Designing a minibinder against apicomplexan Rps11

This site on Rps11, a small-subunit ribosomal protein, here from an unclassified apicomplexan, poses a mixed chemical problem. An exposed strand edge offers backbone groups that need hydrogen-bond partners, while beside it lie nonpolar side chains bordered by positive charges. A binder has to pair with the strand and cover the greasy surface without stranding polar groups away from water.

The target sequence, possibly a single domain, is: MNIHITPINLVIKFNNKNIFITIVNTVLNKVLGVYSCGSCGFKGRRKNSPFAASQLAKKVALKLLSAGYFYCNISFNGISSHRYIILNTLIKTSLKDKNLTLVSIKDTTSVPFNGCRPSKRKSR

The starting 66-residue minibinder is: PLEYYIQKYKEAIKQKRPVELTYKEGNLTVIFKLDEEGTPEIIFRFRGDFEEYLEIVERVIKLLFQ

The predicted pose of the binder on its target:
Amino acid sequence: MNIHITPINLVIKFNNKNIFITIVNTVLNKVLGVYSCGSCGFKGRRKNSPFAASQLAKKVALKLLSAGYFYCNISFNGISSHRYIILNTLIKTSLKDKNLTLVSIKDTTSVPFNGCRPSKRKSR
Amino acid sequence: PLEYYIQKYKEAIKQKRPVELTYKEGNLTVIFKLDEEGTPEIIFRFRGDFEEYLEIVERVIKLLFQ
Repeated sequence: MNIHITPINLVIKFNNKNIFITIVNTVLNKVLGVYSCGSCGFKGRRKNSPFAASQLAKKVALKLLSAGYFYCNISFNGISSHRYIILNTLIKTSLKDKNLTLVSIKDTTSVPFNGCRPSKRKSR
Repeated sequence: PLEYYIQKYKEAIKQKRPVELTYKEGNLTVIFKLDEEGTPEIIFRFRGDFEEYLEIVERVIKLLFQ
């Protein structure tokens, strides 16, 4: 049984057309997977629908639970009305009586983190 | 109450004023954090029954993200 004690990071990115969830293992510093509403079979404007958001979140939760990841950190990037639906779906999805536990929720949306302009010489 | 902590956290985010607010309910501790760089972070510390965790966390995310 593979049970991972270190929380997995979920980076959830929103734009006007789609939703992306990237699974990142920070211990290994590796991307373990990238999922989108398109990867769930949604097309066009439906990729940004509430139902698409919930199905994407469910798919990701099941993948994590099946791989033995029971703890996760959430990072949101982008403004969206779907944040609640994604979080709610993640915490309520179960596999074989196992559920995800959220350790933290972080919002990196507002201005790009480096956009606080510590200096104007980015190429330095 | 939780609603008061949520209100103060939202005010601090709007004002870009760093805070760390600790709310406890049952076996769950919720830390509402805004660092000096303006990054909001909510941390859950839990021991006990998953049903208690789910009830409280569901309420927190509803008040913050809905």

The binder's third strand pairs with the target's backbone at Val103, Ile105 and Asp107, and its second helix lies against the target's helical residues Tyr84, Leu87, Ile91 and Lys92. All structures and changes in binding described here come from computation, not experiment. Every substitution is in the binder, and each mutant is compared with the template, the best design so far.

Mutant 1. E41Q/L54F/I61N alters the binder's strand and helix together. Glu41 rests against target Lys106, Leu54 against target Ile91, and Ile61 against target Tyr84, Leu87 and Asn88. Predicted affinity decreases sharply, and the mutant cannot be placed reliably on the target. Putting a polar asparagine on a largely nonpolar patch is a plausible cause, but the lost charge at 41 or the bulkier ring at 54 could also contribute.

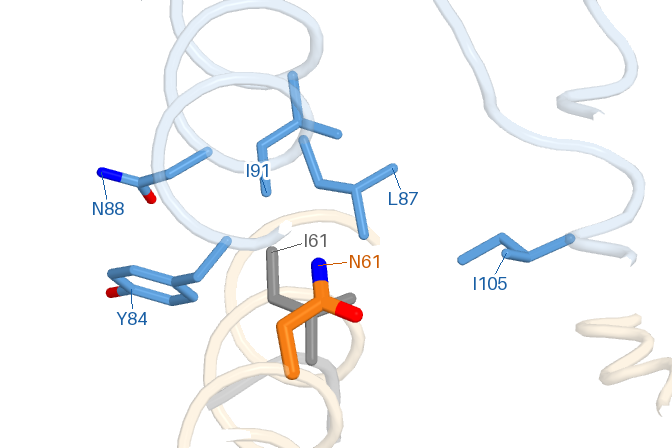
I61N overlaid on the template's pose near target Tyr84, Leu87, Asn88, Ile91 and Ile105, with the old side chain gray, the new one orange and target residues blue. Dashes in these pictures mark polar contacts in a single prediction; some don't hold up in repeat predictions, and the text doesn't count them.

Mutant 2. In P40E/F65P/Q66Y, the outgoing Pro40 packs against target Asp107 and shares a backbone hydrogen bond with it. At the end of the binder's helix, Phe65 sits among target Phe76, Arg83, Tyr84, Leu87 and Ile105, and Gln66 touches target Tyr84. The result is a large decrease in predicted affinity. Glu40 keeps the hydrogen bond but brings negative charge close to Asp107, Pro65 has no lasting contact, and Tyr66 leans on target Arg83. Charge repulsion and the vacated pocket are both likely costs.

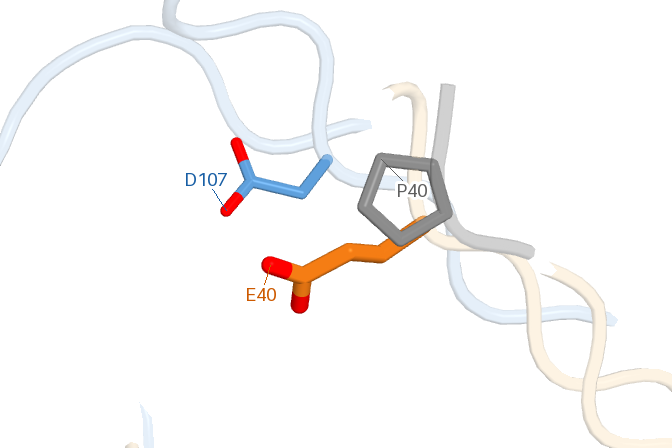
P40E beside target Asp107.

Mutant 3. I43V/E58D/F65M changes Ile43, which only grazes target Val103 and Ser104, Glu58, which packs against target Lys92 and forms a salt bridge with it, and the pocket-filling Phe65. Predicted affinity again decreases steeply, with no dependable model of the complex. Aspartate has less reach than glutamate, and methionine lacks a flat, rigid ring, but their effects cannot be separated here.

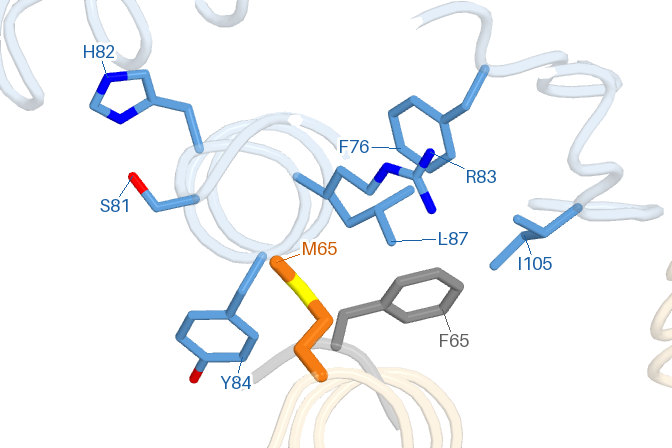
F65M superimposed on the template's pose, with target Phe76, Arg83, Tyr84, Leu87 and Ile105.

Mutant 4. F65L alone replaces the ring that spans the target's helix and strands, from Tyr84 across to Phe76 and Ile105. This is enough for a large decrease in predicted affinity, and the binder's position becomes uncertain. Leucine is hydrophobic too, so the pocket probably needs the size and shape of the aromatic ring. That would also fit the mutants carrying proline and methionine here.

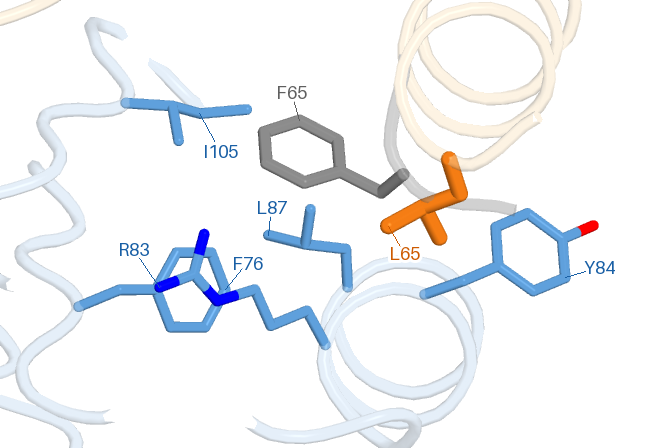
F65L overlaid on the template's pose among target Phe76, Arg83, Tyr84, Leu87 and Ile105.

Mutant 5. E37A trims a binder loop residue that lies against target Phe113. Predicted affinity is essentially unchanged, and the template stays. Ala37 makes no persistent contact, which suggests that this peripheral touch contributes little.

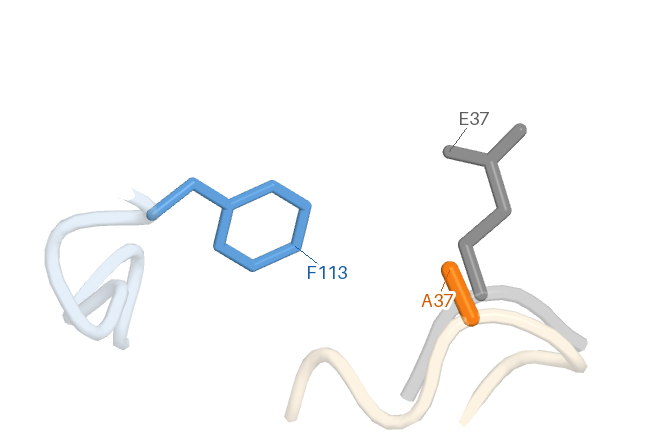
E37A near target Phe113.

Mutant 6. L54M exchanges the branched leucine on target Ile91 for a longer, more flexible side chain. Predicted affinity decreases by a wide margin. Met54 touches both Ile91 and Lys92 of the target, but farther along the binder, Phe65 loses target Ile105 and Gln66 loses target Tyr84. The helix may sit differently, trading a local contact for poorer packing at its end.

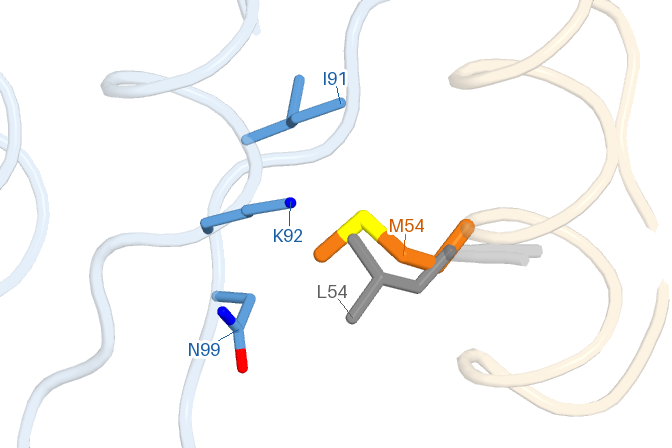
L54M with target Ile91, Lys92 and Asn99.

Mutant 7. I43L swaps isomers on the binder's pairing strand, where Ile43 brushes target Val103 and Ser104. Predicted affinity holds about steady, and the substitution is not kept. Leu43 packs against Ser104, but a small polar serine presumably offers little hydrophobic surface to bury.

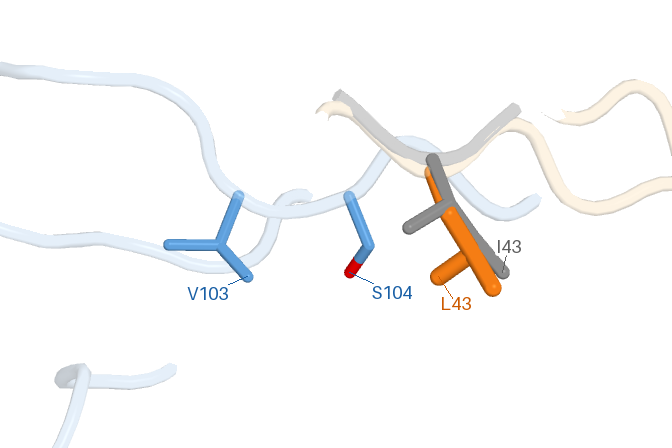
I43L next to target Val103 and Ser104.

Mutant 8. Y53F/L54R/E58S lies wholly in the binder's second helix. Tyr53 rests on target Thr101 and hydrogen-bonds to the backbone of target Leu102, while Leu54 meets target Ile91 and Glu58 pairs with target Lys92. A steep decrease in predicted affinity follows, and no convincing bound structure emerges. The mutant removes a hydroxyl, a nonpolar side chain and a negative charge at once, so it cannot show by itself which matters.

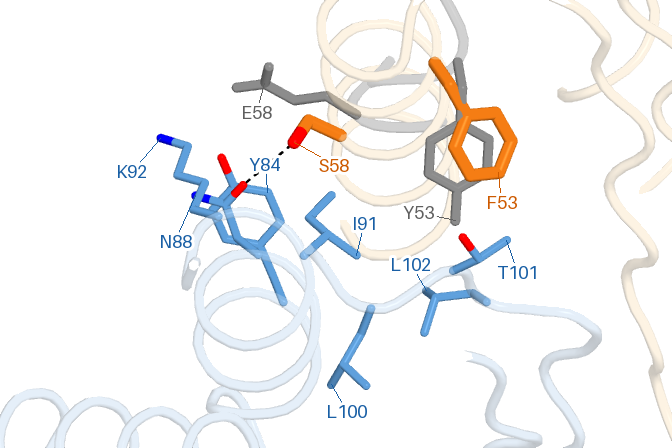
Y53F and E58S with nearby target residues, including Ile91, Lys92, Thr101 and Leu102.

Mutant 9. L54R now appears alone, replacing the leucine that covers target Ile91. Predicted affinity increases, and this mutant becomes the template. Arg54 only skims target Ile91, Lys92 and Asn99, while binder Glu58 gives up its salt bridge to Lys92 and gains contact with Ile91. These contacts do not readily explain the gain. Arginine may suit the rim of the interface by offering a hydrocarbon stem while its charged tip stays in water, although the methionine result shows that length alone is not enough.

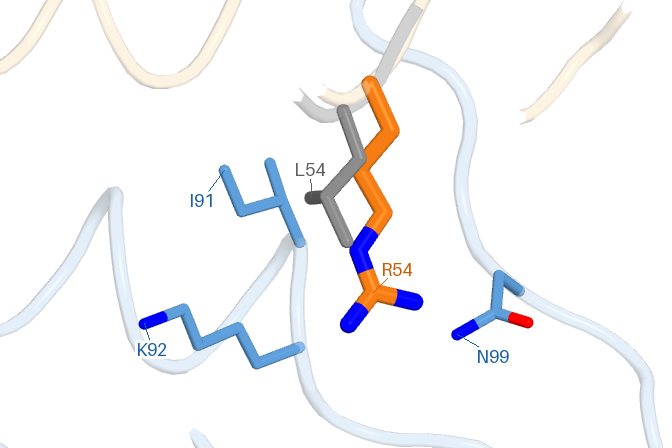
L54R with target Ile91, Lys92 and Asn99.

Mutant 10. Q15R/E58S/K62R changes Gln15, in the binder's first helix and clear of the target, Glu58, now against target Ile91, and Lys62, which grazes target Tyr84. Predicted affinity increases, and all three substitutions join L54R in the template. Arg15 remains out of contact, Ser58 and Arg62 lightly touch Ile91 and Tyr84 respectively, and binder Ile61 loses target Asn88. No new contact accounts for the gain, nor can one substitution take the credit. Since Arg54 and Ser58 coexist here, suspicion for mutant 8 falls on Y53F and its missing hydroxyl, though Y53F is never tested alone.

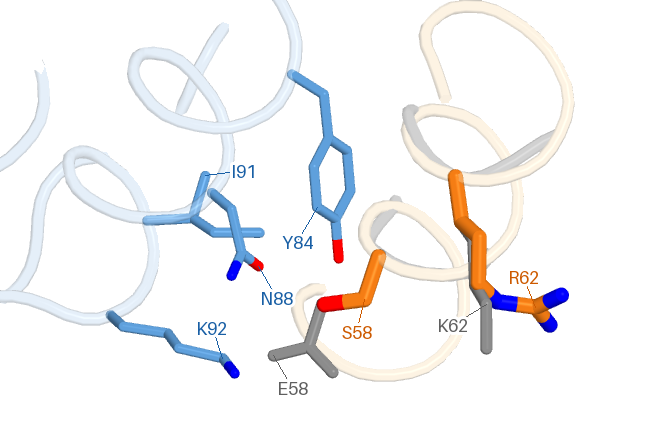
E58S and K62R with target Tyr84, Asn88, Ile91 and Lys92.

Mutant 11. K16R/R17E/T39P alters Lys16 and Arg17, binder loop residues with no regular target contact, and Thr39, which lies against target Lys106 at the start of the pairing strand. Predicted affinity decreases greatly. The loop residues stay out of contact, and Pro39 meets target Thr108 instead of Lys106. Along the binder's helix, Ile61 trades target Ile91 for Asn88 and Arg62 settles on target Tyr84, while Phe65 loses target Ile105 and Gln66 loses Tyr84. Such distant changes suggest a small shift of the whole binder.

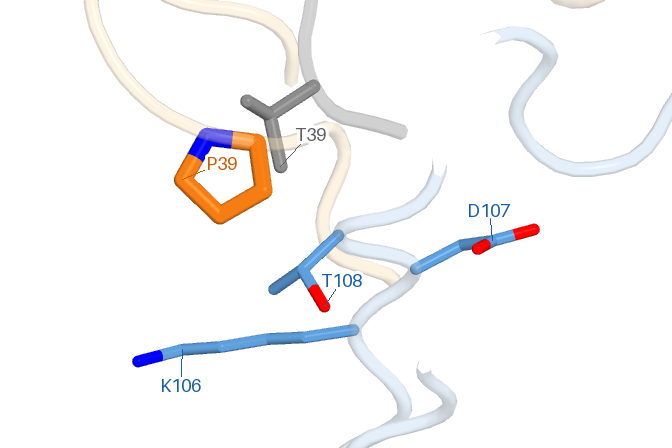
T39P with target Lys106, Asp107 and Thr108.

Mutant 12. R17E/T39P/E55R again replaces the threonine on target Lys106, and reverses the charges of Arg17 and Glu55, neither of which steadily touches the target. There is a decrease in predicted affinity, smaller than the previous one. Pro39 again moves to target Thr108, and the other new residues make no lasting contact. Proline is the natural suspect, but it is not isolated here.

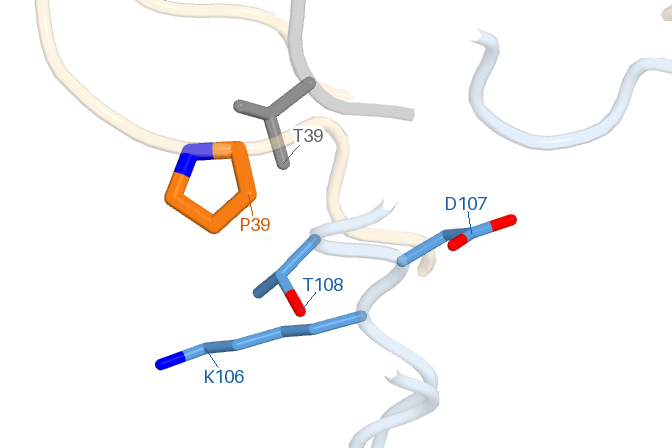
T39P in this mutant, beside target Lys106, Asp107 and Thr108.

Mutant 13. K16R/Y23F/T39P pairs the same change beside target Lys106 with substitutions at Lys16 and at Tyr23, in the binder's first strand, both outside the interface. Predicted affinity decreases here too. Arg16 and Phe23 stay off the target, and binder Ile61 loses target Ile91. Pro39 touches both Lys106 and Thr108 of the target, so losing Lys106 cannot explain all these decreases.

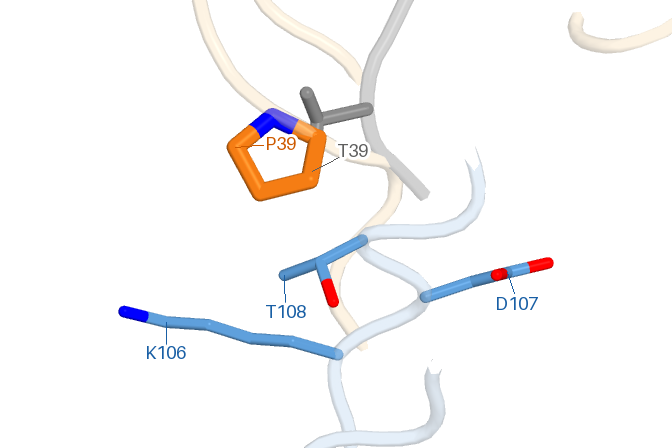
T39P near target Lys106, Asp107 and Thr108.

Mutant 14. T39P is the only substitution, removing the threonine that rests on target Lys106. On its own it decreases predicted affinity. Pro39 contacts target Thr108, binder Pro40 stops packing against target Asp107, and Phe65 loses target Ile105. Binder Ile61 and Arg62 rearrange as in mutant 11. Proline lacks an amide hydrogen and restricts the backbone, so placing it directly before Pro40 may distort the entry to the pairing strand. This fits every mutant carrying it, though it leaves the steeper decrease in mutant 11 unexplained.

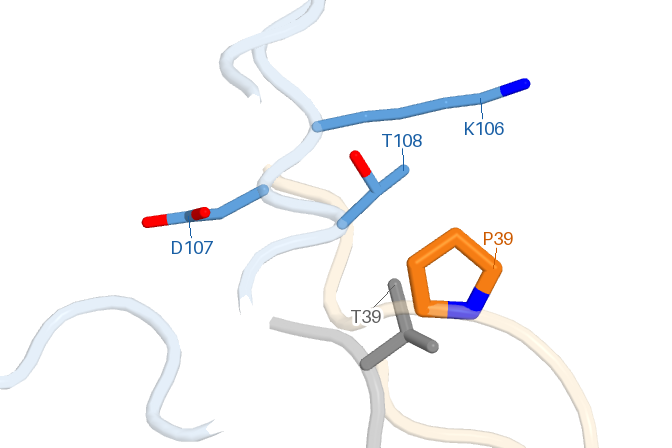
The single substitution T39P with target Lys106, Asp107 and Thr108.

Mutant 15. Y53T/R54I/I61W reshapes the binder's helical face. In the template, Tyr53 engages target Thr101 and Leu102, Arg54 packs against target Ile91, and Ile61 covers target Tyr84, Leu87 and Ile91. The decrease in predicted affinity is large, and the binder docks differently. Thr53 has no stable contact, Ile54 lands on target Tyr84 and Leu87, and Trp61 reaches target Phe76, Arg83 and Leu87 and hydrogen-bonds to target Asp107. Tryptophan thus occupies much of the pocket that holds Phe65 in the template. Its bulk and the loss of the tyrosine may both push the helix out of register.

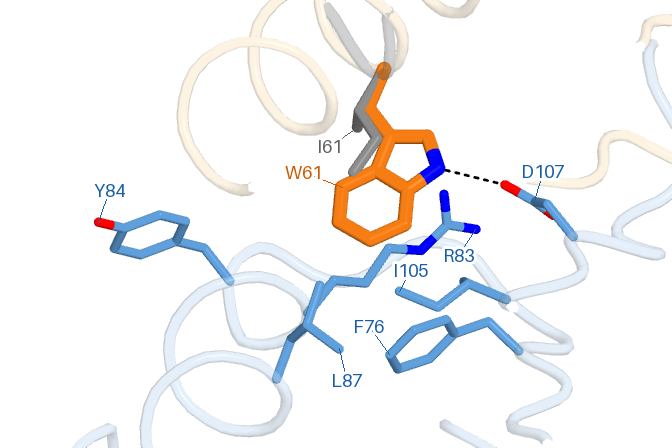
I61W with the template binder overlaid on the new pose, near target Phe76, Arg83, Tyr84, Leu87, Ile105 and Asp107.

Mutant 16. R17E by itself reverses the charge of a binder loop residue that makes no sustained target contact. Little change in predicted affinity results, and the template is retained. Glu17 also stays off the target, and binder Ile61 exchanges target Ile91 for Asn88, apparently at little cost. This supports T39P as the main shared liability in mutants 11 and 12.

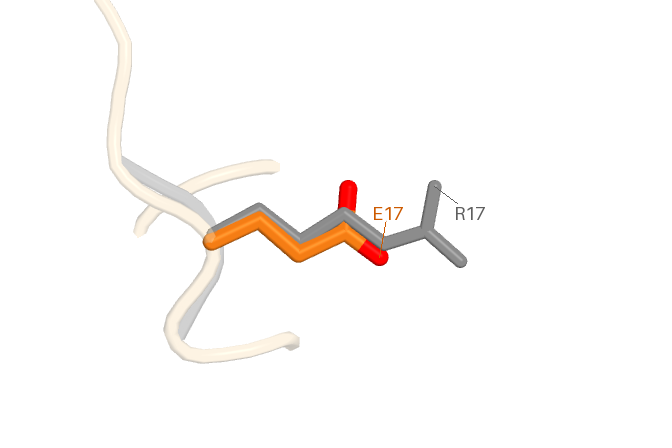
R17E, with no target residue near enough to be drawn.

The best design is mutant 10, which carries Q15R/L54R/E58S/K62R. It has a confidently modelled interface and higher predicted affinity than the starting binder.

Its sequence is: PLEYYIQKYKEAIKRKRPVELTYKEGNLTVIFKLDEEGTPEIIFRFRGDFEEYREIVSRVIRLLFQ

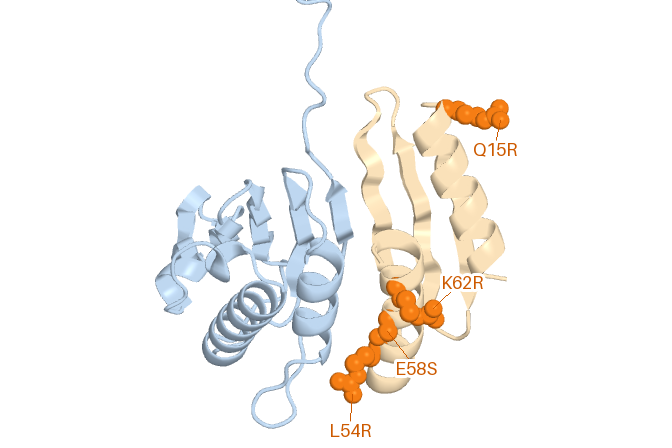
The final complex, with the target pale blue, the binder pale orange and the side chains that differ from the start as orange spheres.

For this target, the predictions favor a paired strand beside a closely fitted helix. Binder Pro40, Ile42 and Phe44 hydrogen-bond through their backbones to target Asp107, Ile105 and Val103, and Phe44 adds nonpolar packing. On the helix, the clearest preference is for an aromatic ring at 65, filling the pocket around target Phe76, Tyr84, Leu87 and Ile105. Less direct evidence favors a medium-sized hydrophobic residue at 61 and a tyrosine at 53 that can hydrogen-bond to the backbone of target Leu102.

At the rim, arginine is favored at binder position 54, and the salt bridge from 58 to target Lys92 appears dispensable. Positions 17, 37 and 43 tolerate the substitutions tried. The predictions argue against proline at 39, methionine at 54 and leucine at 65 and, more tentatively, against an acid facing target Asp107 or a polar or oversized side chain at 61.